User: How does a nanobody grip a surface where greasy and aromatic side chains lie among charged ones? The target is an AraC family transcriptional regulator from Gammaproteobacteria, possibly just one domain of it.

Target sequence: MQNPVFHELPPLLIAGLREPLDDQSAKTIPLLWKKFAPYLGNIPCQKGRDAYGLCVKSNDSSNGLYYYMAGCEVSEFVDLPKDLSPLIVPAHKYVVFQHTKHISKIRETIDYVFDKWLPESGKQHNPQSIHFFERYTEDYNPETGFGGTEIWLPII

Starting nanobody: QVKLEESGGGSVQAGGSLRLSCAASGHTSSIRAMGWFRQVPGKEREGVARITSNGSFIWYADSVRDRFTISQDNAKNTVYLQMNSLKLEDTAIYYCTLSGRSSYIFDTEDFVWGQGTQVTVSS

The two are predicted to dock like this:
């Protein structure tokens, strides 16, 4: 695993399709992306072409509700298609990990981040609004399943 | 290998409470998450609750949130499910589960499963 880099971001405005996280999510998240793909490039005020997969904690509730959102960044929420939901990601510090293997192995990278890197790092996870997110840049090749894939972990 | 033993099931009237326990034994150093699924006869198993060993991720199915609480005692490799305000639809076989991965996304392919314990809620 390459050494991660640290970033601080201002608030992100994300528009996307979301679904509850549950015991079917391994099967339904790929379907969610298929549903979202036609929106990419076609959302009012879309900012860039990066795609975001976000694990979001439902508000400040301690009730253990999470959802997954497949989305993109927008500069403002204007005339969103009715099936898309807005999300505001607060300003955070992040540690960013490059995923260099095939996309089918993304869970191995996520497990490494939480189970090995974080405990050994001396850093503290900041899961208040976002548990973590995946970022797919223009270098991601959906035909090969390689490149342009990042794991963003909010830290304190 | 890892072995799971559930306990605490039984019969209770609606509105009552039960506490399930599940202890893991054997090669427990690889445990990263534990949780509970349930199955009503003739239906598919559904997730109920999950907790990672470091406590960073706690999840509940929508149908049980605010009524059920998952907790753990890592020194004993044991997970608990406190089930309050029980409803008739909570009647099921409850299975303890164990995973060597702590990721937030549910993935049951690597789960170790207990034998199950019956919970019956009556009016």
């Amino acid at each position: 695993m390459q050494n991660p880099v640290f970033h601080e971001l201002p608030p992100l405005l994300i528009a996307g399709l979301r679904e509850p996280l549950d015991d079917q999510s391994a099967k339904t998240i790929p379907l969610l992306w298929k549903k979202f793909a036609p929106y990419l490039g076609n959302i009012p005020c879309q900012k860039g072409r990066d795609a975001y997969g976000l694990c979001v904690k439902s508000n400040d509730s301690s009730n253990g509700l999470y959802y997954y959102m497949a989305g993109c960044e927008v500069s403002e929420f204007v005339d969103l298609p009715k099936d898309l939901s807005p999300l505001i990601v607060p300003a955070h510090k992040y540690v960013v990990f490059q995923h260099t293997k095939h996309i089918s192995k993304i869970r191995e990278t996520i497990d490494y981040v939480f189970d090995k890197w974080l405990p050994e790092s001396g850093k503290q996870h900041n899961p208040q609004s976002i548990h973590f997110f995946e970022r797919y840049t223009e270098d991601y090749n959906p035909e090969t399943g390689f490149g342009g894939t990042e794991i963003w972990l909010p830290i304190i | 290998q890892v072995k799971l033993e559930e306990s605490g099931g039984g019969s209770v009237q609606a509105g009552g409470s039960l506490r399930l326990s599940c202890a893991a034994s054997g090669h427990t150093s690889s445990i990263r998450a534990m949780g509970w699924f349930r199955q009503v006869p003739g239906k598919e198993r559904e997730g109920v609750a999950r907790i990672t060993s470091n406590g960073s991720f706690i999840w509940y199915a929508d149908s049980v949130r605010d009524r059920f609480t998952i907790s753990q005692d890592n020194a004993k490799n044991t997970v608990y499910l406190q089930m309050n305000s029980l409803k008739l639809e909570d009647t099921a076989i409850y299975y303890c589960t164990l995973s060597g991965r702590s990721s937030y996304i549910f993935d049951t392919e690597d789960f170790v499963w207990g034998q199950g314990t019956q919970v019956t809620v009556s009016s």

Reply: It has to cover the nonpolar patches while leaving nearby charges with partners or water. Here the target's L21, C55, Y66, F114, H131 and F132 offer packing surface, while its D22, D23, R107, D111 and D115 carry charge. All structures and rankings that follow come from computation, and none reflects a measured affinity. Numbering is sequential along each chain, without an antibody scheme, and mutations are always in the nanobody.

User: The first trial is G100D in CDR3, where the glycine has no lasting contact with the target. What happens?

Reply: It ranks better and becomes the working design. The aspartate finds no lasting partner either, so the contacts don't explain the gain.

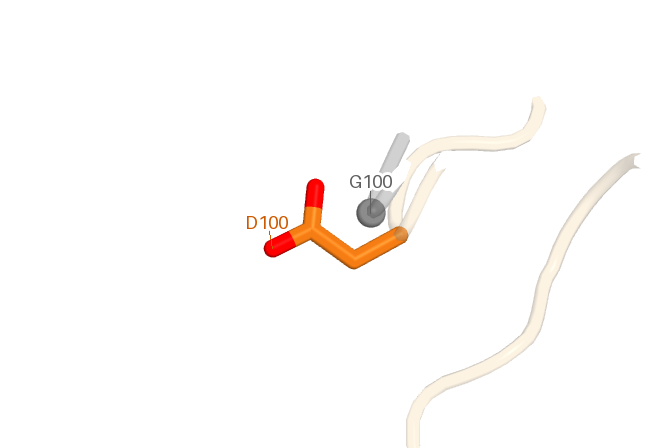
G100D, with no target residue near enough to draw; close-ups show old side chains in gray, new ones in orange and target residues in blue. These views use one predicted model apiece and draw its polar contacts as dashes; a bond that most other predictions lack is treated as absent in the text.

User: How about S56Q with S103Y? S56 in CDR2 grazes the target's Y66, F114, H125 and H131, and S103 in CDR3 grazes its R107 and D111.

Reply: The pair ranks far worse and is dropped. No reliable binding pose emerges. Larger side chains may crowd the interface, but neither mutation can be singled out.

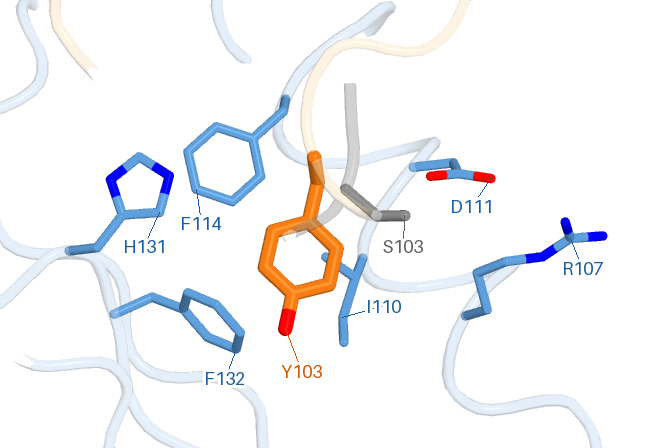
S103Y beside target residues R107, I110, D111, F114, H131 and F132.

User: F106 in CDR3 lies against the target's D22 and D23. What does F106L do?

Reply: It is predicted to be strongly deleterious, leaving the complex without a dependable pose, so F106 stays. Leucine is still hydrophobic, which suggests that the ring's breadth or flatness matters here.

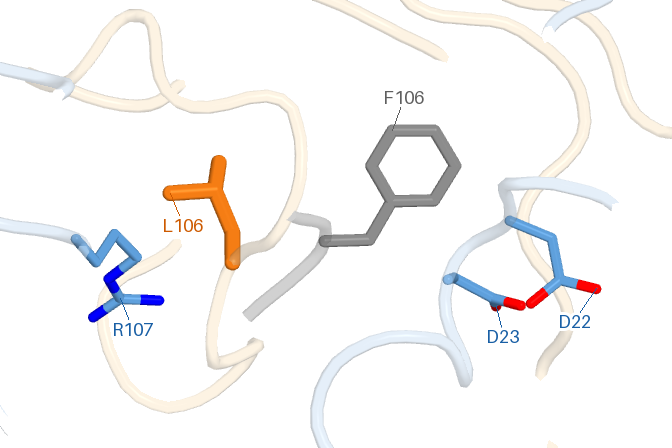
F106L with the target's D22, D23 and R107.

User: And S56D, at the serine that brushes the target's Y66, F114, H125 and H131?

Reply: This ranks better and joins the working design. D56 hydrogen-bonds to the target's H125 and rests against both H125 and P127. A short carboxylate seems well placed to accept a hydrogen bond from the histidine, turning a glancing contact into a specific one.

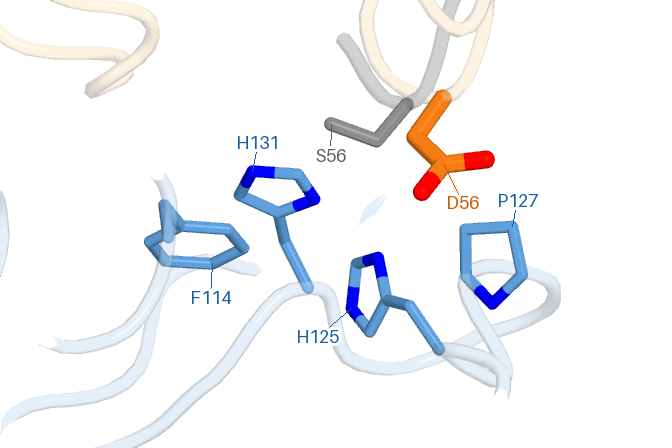
S56D near the target's F114, H125, P127 and H131.

User: Suppose R32K is combined with D56S. R32 in CDR1 leans on the target's D115, and D56 has those contacts with H125 and P127.

Reply: The result ranks worse, and neither is kept. K32 still meets D115, but S56 only skims H125 and H131. The nanobody's Y104 gains the target's I110, while its R65 loses the target's N63. Undoing the helpful aspartate could account for the decline, so lysine's own effect is unresolved.

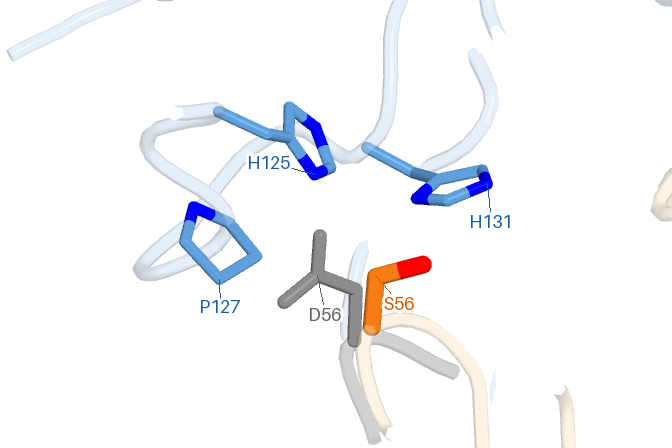
D56S alongside target residues H125, P127 and H131.

User: What about Y104P and F106W together in CDR3? Y104 sits against the target's L21, C55, H131 and F132, and F106 against its D22 and D23.

Reply: They rank far better, and both are carried forward. P104 keeps C55, H131 and F132, trading L21 for F114, while W106 still covers D22 and D23. The nanobody's W59 also gains the target's Y66, and its I105 gains Y68. Proline may stiffen the loop while fitting its ring into the nonpolar patch, and tryptophan offers a broader face. The trial cannot divide the credit between them.

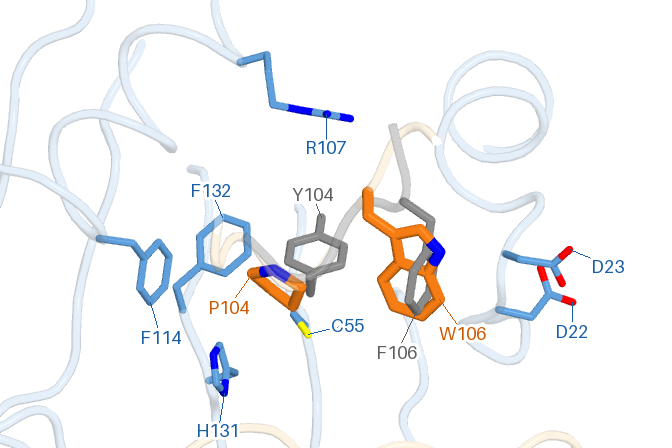
Y104P and F106W among the target's D22, D23, C55, R107, F114, H131 and F132.

User: The nanobody's D107, in CDR3, now only just reaches the target's R107. How does D107Q fare?

Reply: It is predicted to be neutral, so the working design keeps D107. Glutamine lies against the arginine and hydrogen-bonds to it. That new bond may merely offset the lost charge attraction.

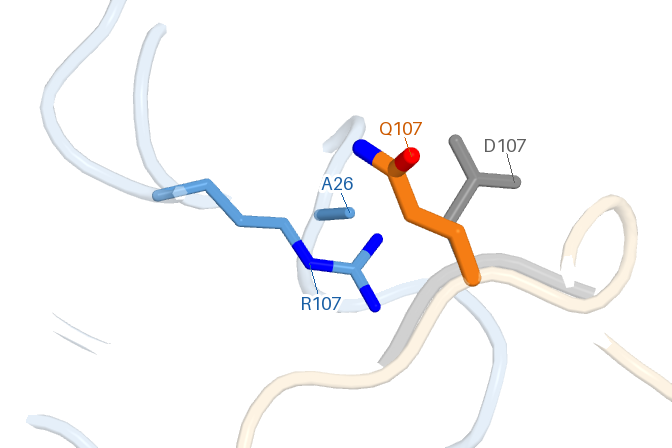
D107Q with the target's A26 and R107.

User: D100 now makes a faint contact with the target's D115. What comes of D100S?

Reply: The ranking is essentially unchanged, and D100 stays. Serine makes the same faint contact, so the negative charge appears dispensable in this design.

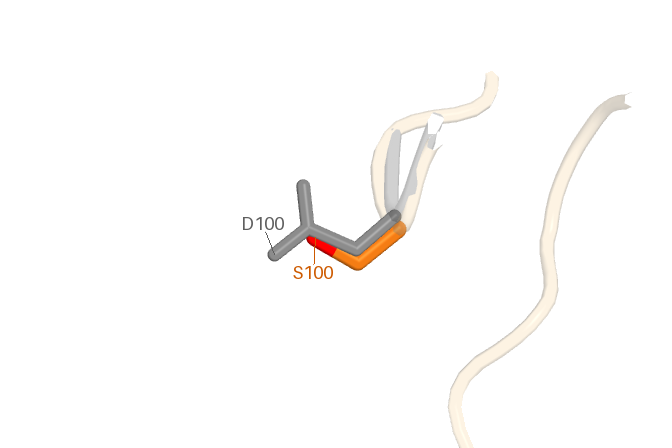
D100S, with no target residue close enough to show.

User: Take F57W with W59M in CDR2. F57 nestles against the target's L21, Y66 and H131. W59 hydrogen-bonds to the backbone of L21 and touches D22 and Y66.

Reply: This combination is predicted to be strongly deleterious and is discarded. The nanobody has no trustworthy placement. Methionine lacks tryptophan's ring NH for the hydrogen bond, and tryptophan may be too bulky at 57. Either or both could be responsible.

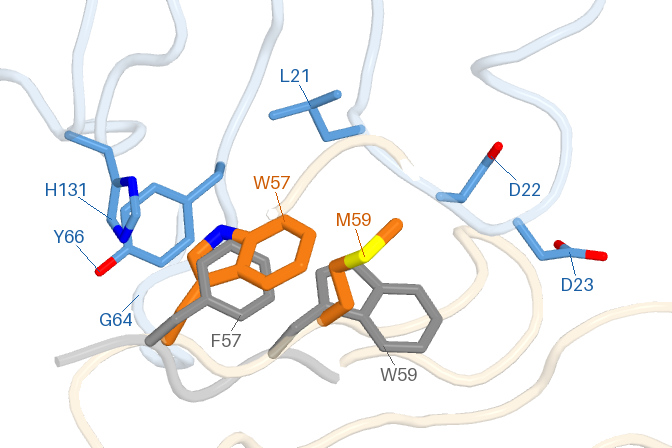
F57W and W59M near the target's L21, D22, D23, G64, Y66 and H131.

User: P104 fits against the target's C55, F114, H131 and F132. What is the effect of P104G?

Reply: It ranks far worse, so proline remains. Glycine holds no persistent contact. The nanobody's S103 gains a hydrogen bond to the target's D111, but its I58 loses a backbone hydrogen bond to Y66 and its I105 leaves A26. Removing the ring probably both empties the patch and loosens the loop. Proline thus matters in this design, though W106's share of the earlier gain remains unknown.

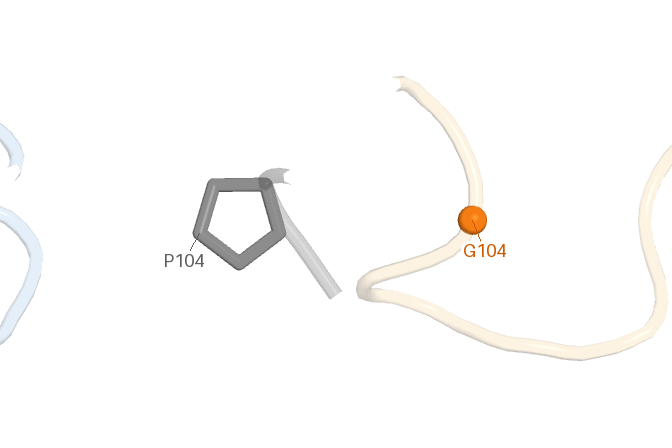
P104G, with the old binder laid onto the new pose and no target residue near enough to draw.

User: What if D100G restores the original glycine, in place of the aspartate that grazes the target's D115?

Reply: It ranks about the same, and the working design is unchanged. Glycine also grazes D115, and the nanobody's R65 picks up the target's S62 and G64. Whatever aspartate contributes in the first trial is no longer evident with the later mutations present.

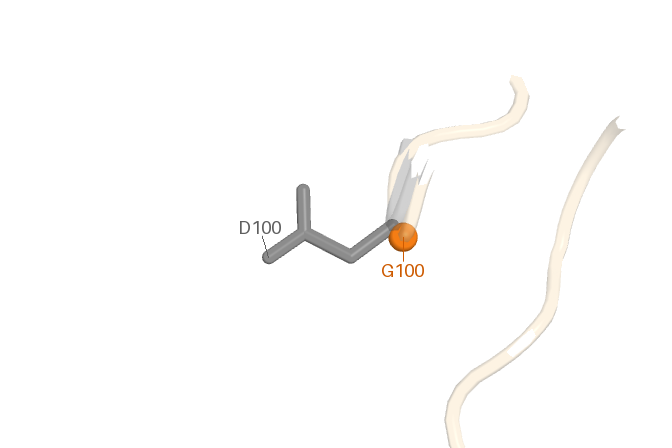
D100G, with no target residue within drawing range.

User: R32 now forms a salt bridge with the target's D115 as well as lying against it. What follows from R32G?

Reply: The prediction is strongly deleterious, with no credible pose, so R32 is retained. Glycine removes both the positive charge and the reach, suggesting that this link helps anchor the nanobody.

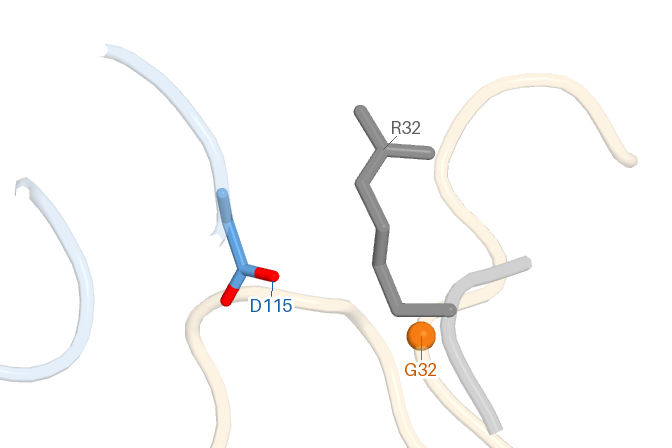
R32G laid onto the earlier design's pose, with the target's D115.

User: Consider F57L with S102P. F57 contacts the target's L21, Y66 and H131, while S102 in CDR3 hydrogen-bonds to D115 through both backbone and side chain.

Reply: These rank far worse and are set aside. The pose moves, L57 keeps only Y66, and P102 touches D111, F114 and D115 without hydrogen bonding. New contacts appear, including a salt bridge from the nanobody's R50 to the target's D23, but its R32 loses D115, its G47 loses D23 and its D56 loses the bond to H125. Proline has neither a backbone NH nor a hydroxyl to offer, and leucine covers less than phenylalanine, so both plausibly contribute.

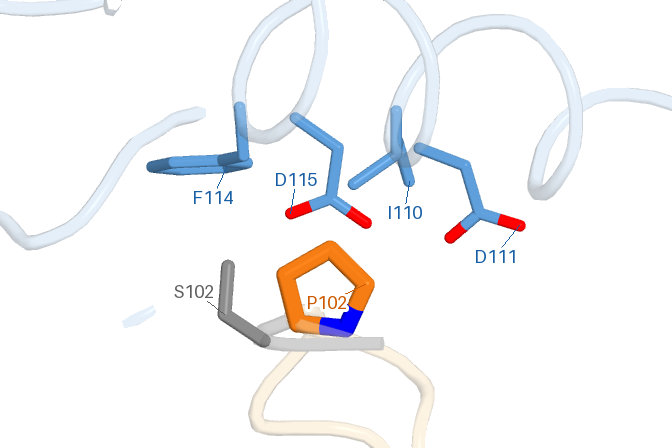
S102P beside the target's I110, D111, F114 and D115.

User: How do D56E and F57S do? D56 bonds to the target's H125 and touches P127, and F57 covers its L21, Y66 and H131.

Reply: Together they are predicted to be strongly deleterious, yielding no convincing complex, and neither is adopted. Serine gives up the aromatic surface, while glutamate keeps the charge but may overreach the histidine. Their effects cannot be separated.

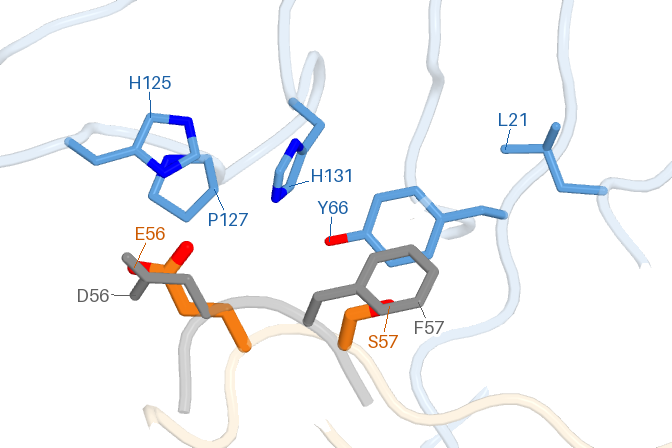
D56E and F57S with target residues L21, Y66, H125, P127 and H131.

User: R32E reverses the charge of the arginine paired with the target's D115. How does it rank?

Reply: Far worse, so arginine stays. E32 has no lasting contact and the nanobody shifts. Its D56 loses the target's P127, and its I58 and W59 lose their links to Y66. Repulsion from D115 is plausible, although the glycine result suggests that losing arginine is damaging enough.

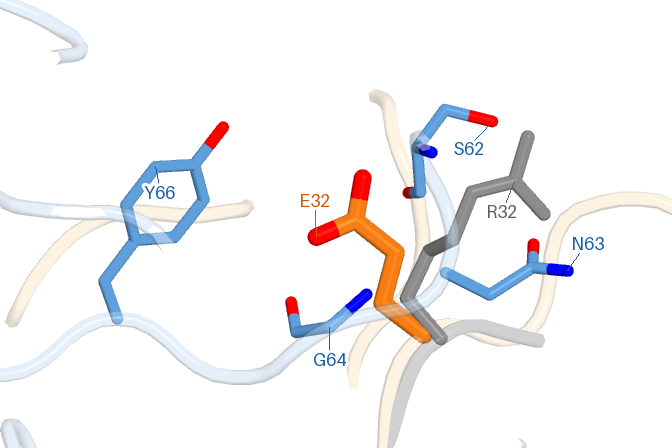
R32E, with the old binder laid onto the new pose and the target's S62, N63, G64 and Y66 drawn.

User: What about P104M with W106H? P104 contacts the target's C55, F114, H131 and F132, and W106 its D22 and D23.

Reply: The variant ranks far worse and is not kept. M104 touches C55, Y66 and H131 but misses F114 and F132, while H106 merely brushes A26 and R107. In CDR2, F57 loses the target's L21, and I58 and W59 lose their links to Y66. A flexible chain and a smaller, more polar ring may seat CDR3 differently, though the blame cannot be assigned to either alone.

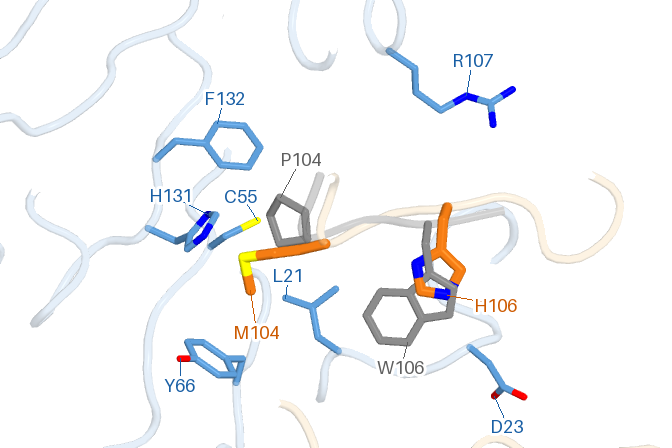
P104M and W106H among the target's L21, D23, C55, Y66, R107, H131 and F132.

User: Which design comes out best overall?

Reply: The one carrying S56D, G100D, Y104P and F106W. It ranks far better than the start, and its interface is predicted with confidence.

Final nanobody: QVKLEESGGGSVQAGGSLRLSCAASGHTSSIRAMGWFRQVPGKEREGVARITSNGDFIWYADSVRDRFTISQDNAKNTVYLQMNSLKLEDTAIYYCTLSDRSSPIWDTEDFVWGQGTQVTVSS

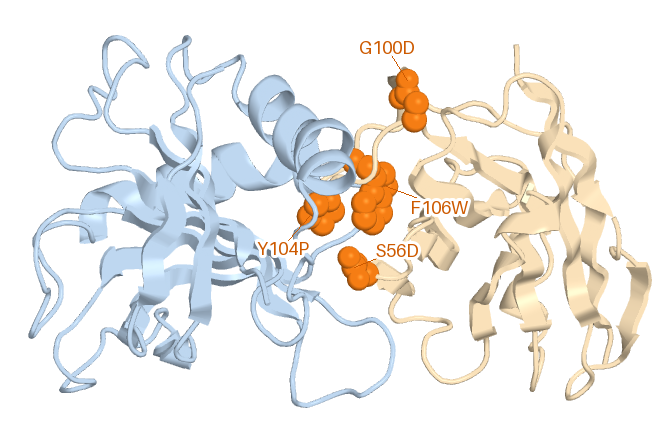
The final complex, with the target pale blue, the binder pale orange and side chains that differ from the start as orange spheres.

User: So what does this target want from a binder?

Reply: The predictions favor a compact, rigid proline at nanobody position 104 against the target's C55, F114, H131 and F132, and a large aromatic at 106 over its D22 and D23. They also favor arginine at 32 for the target's D115 and aspartate at 56 for its H125.

The nanobody's F57 and W59, around the target's L21 and Y66, and its S102, donating hydrogen bonds to D115, look worth preserving, although they change only in paired mutations. Position 100 tolerates aspartate, serine or glycine in the final design, and 107 accepts aspartate or glutamine.

The choices to avoid are glycine or glutamate at 32, glycine at 104 and leucine at 106. Replacing the CDR2 aromatics, or enlarging 56 and 103 together, also looks risky.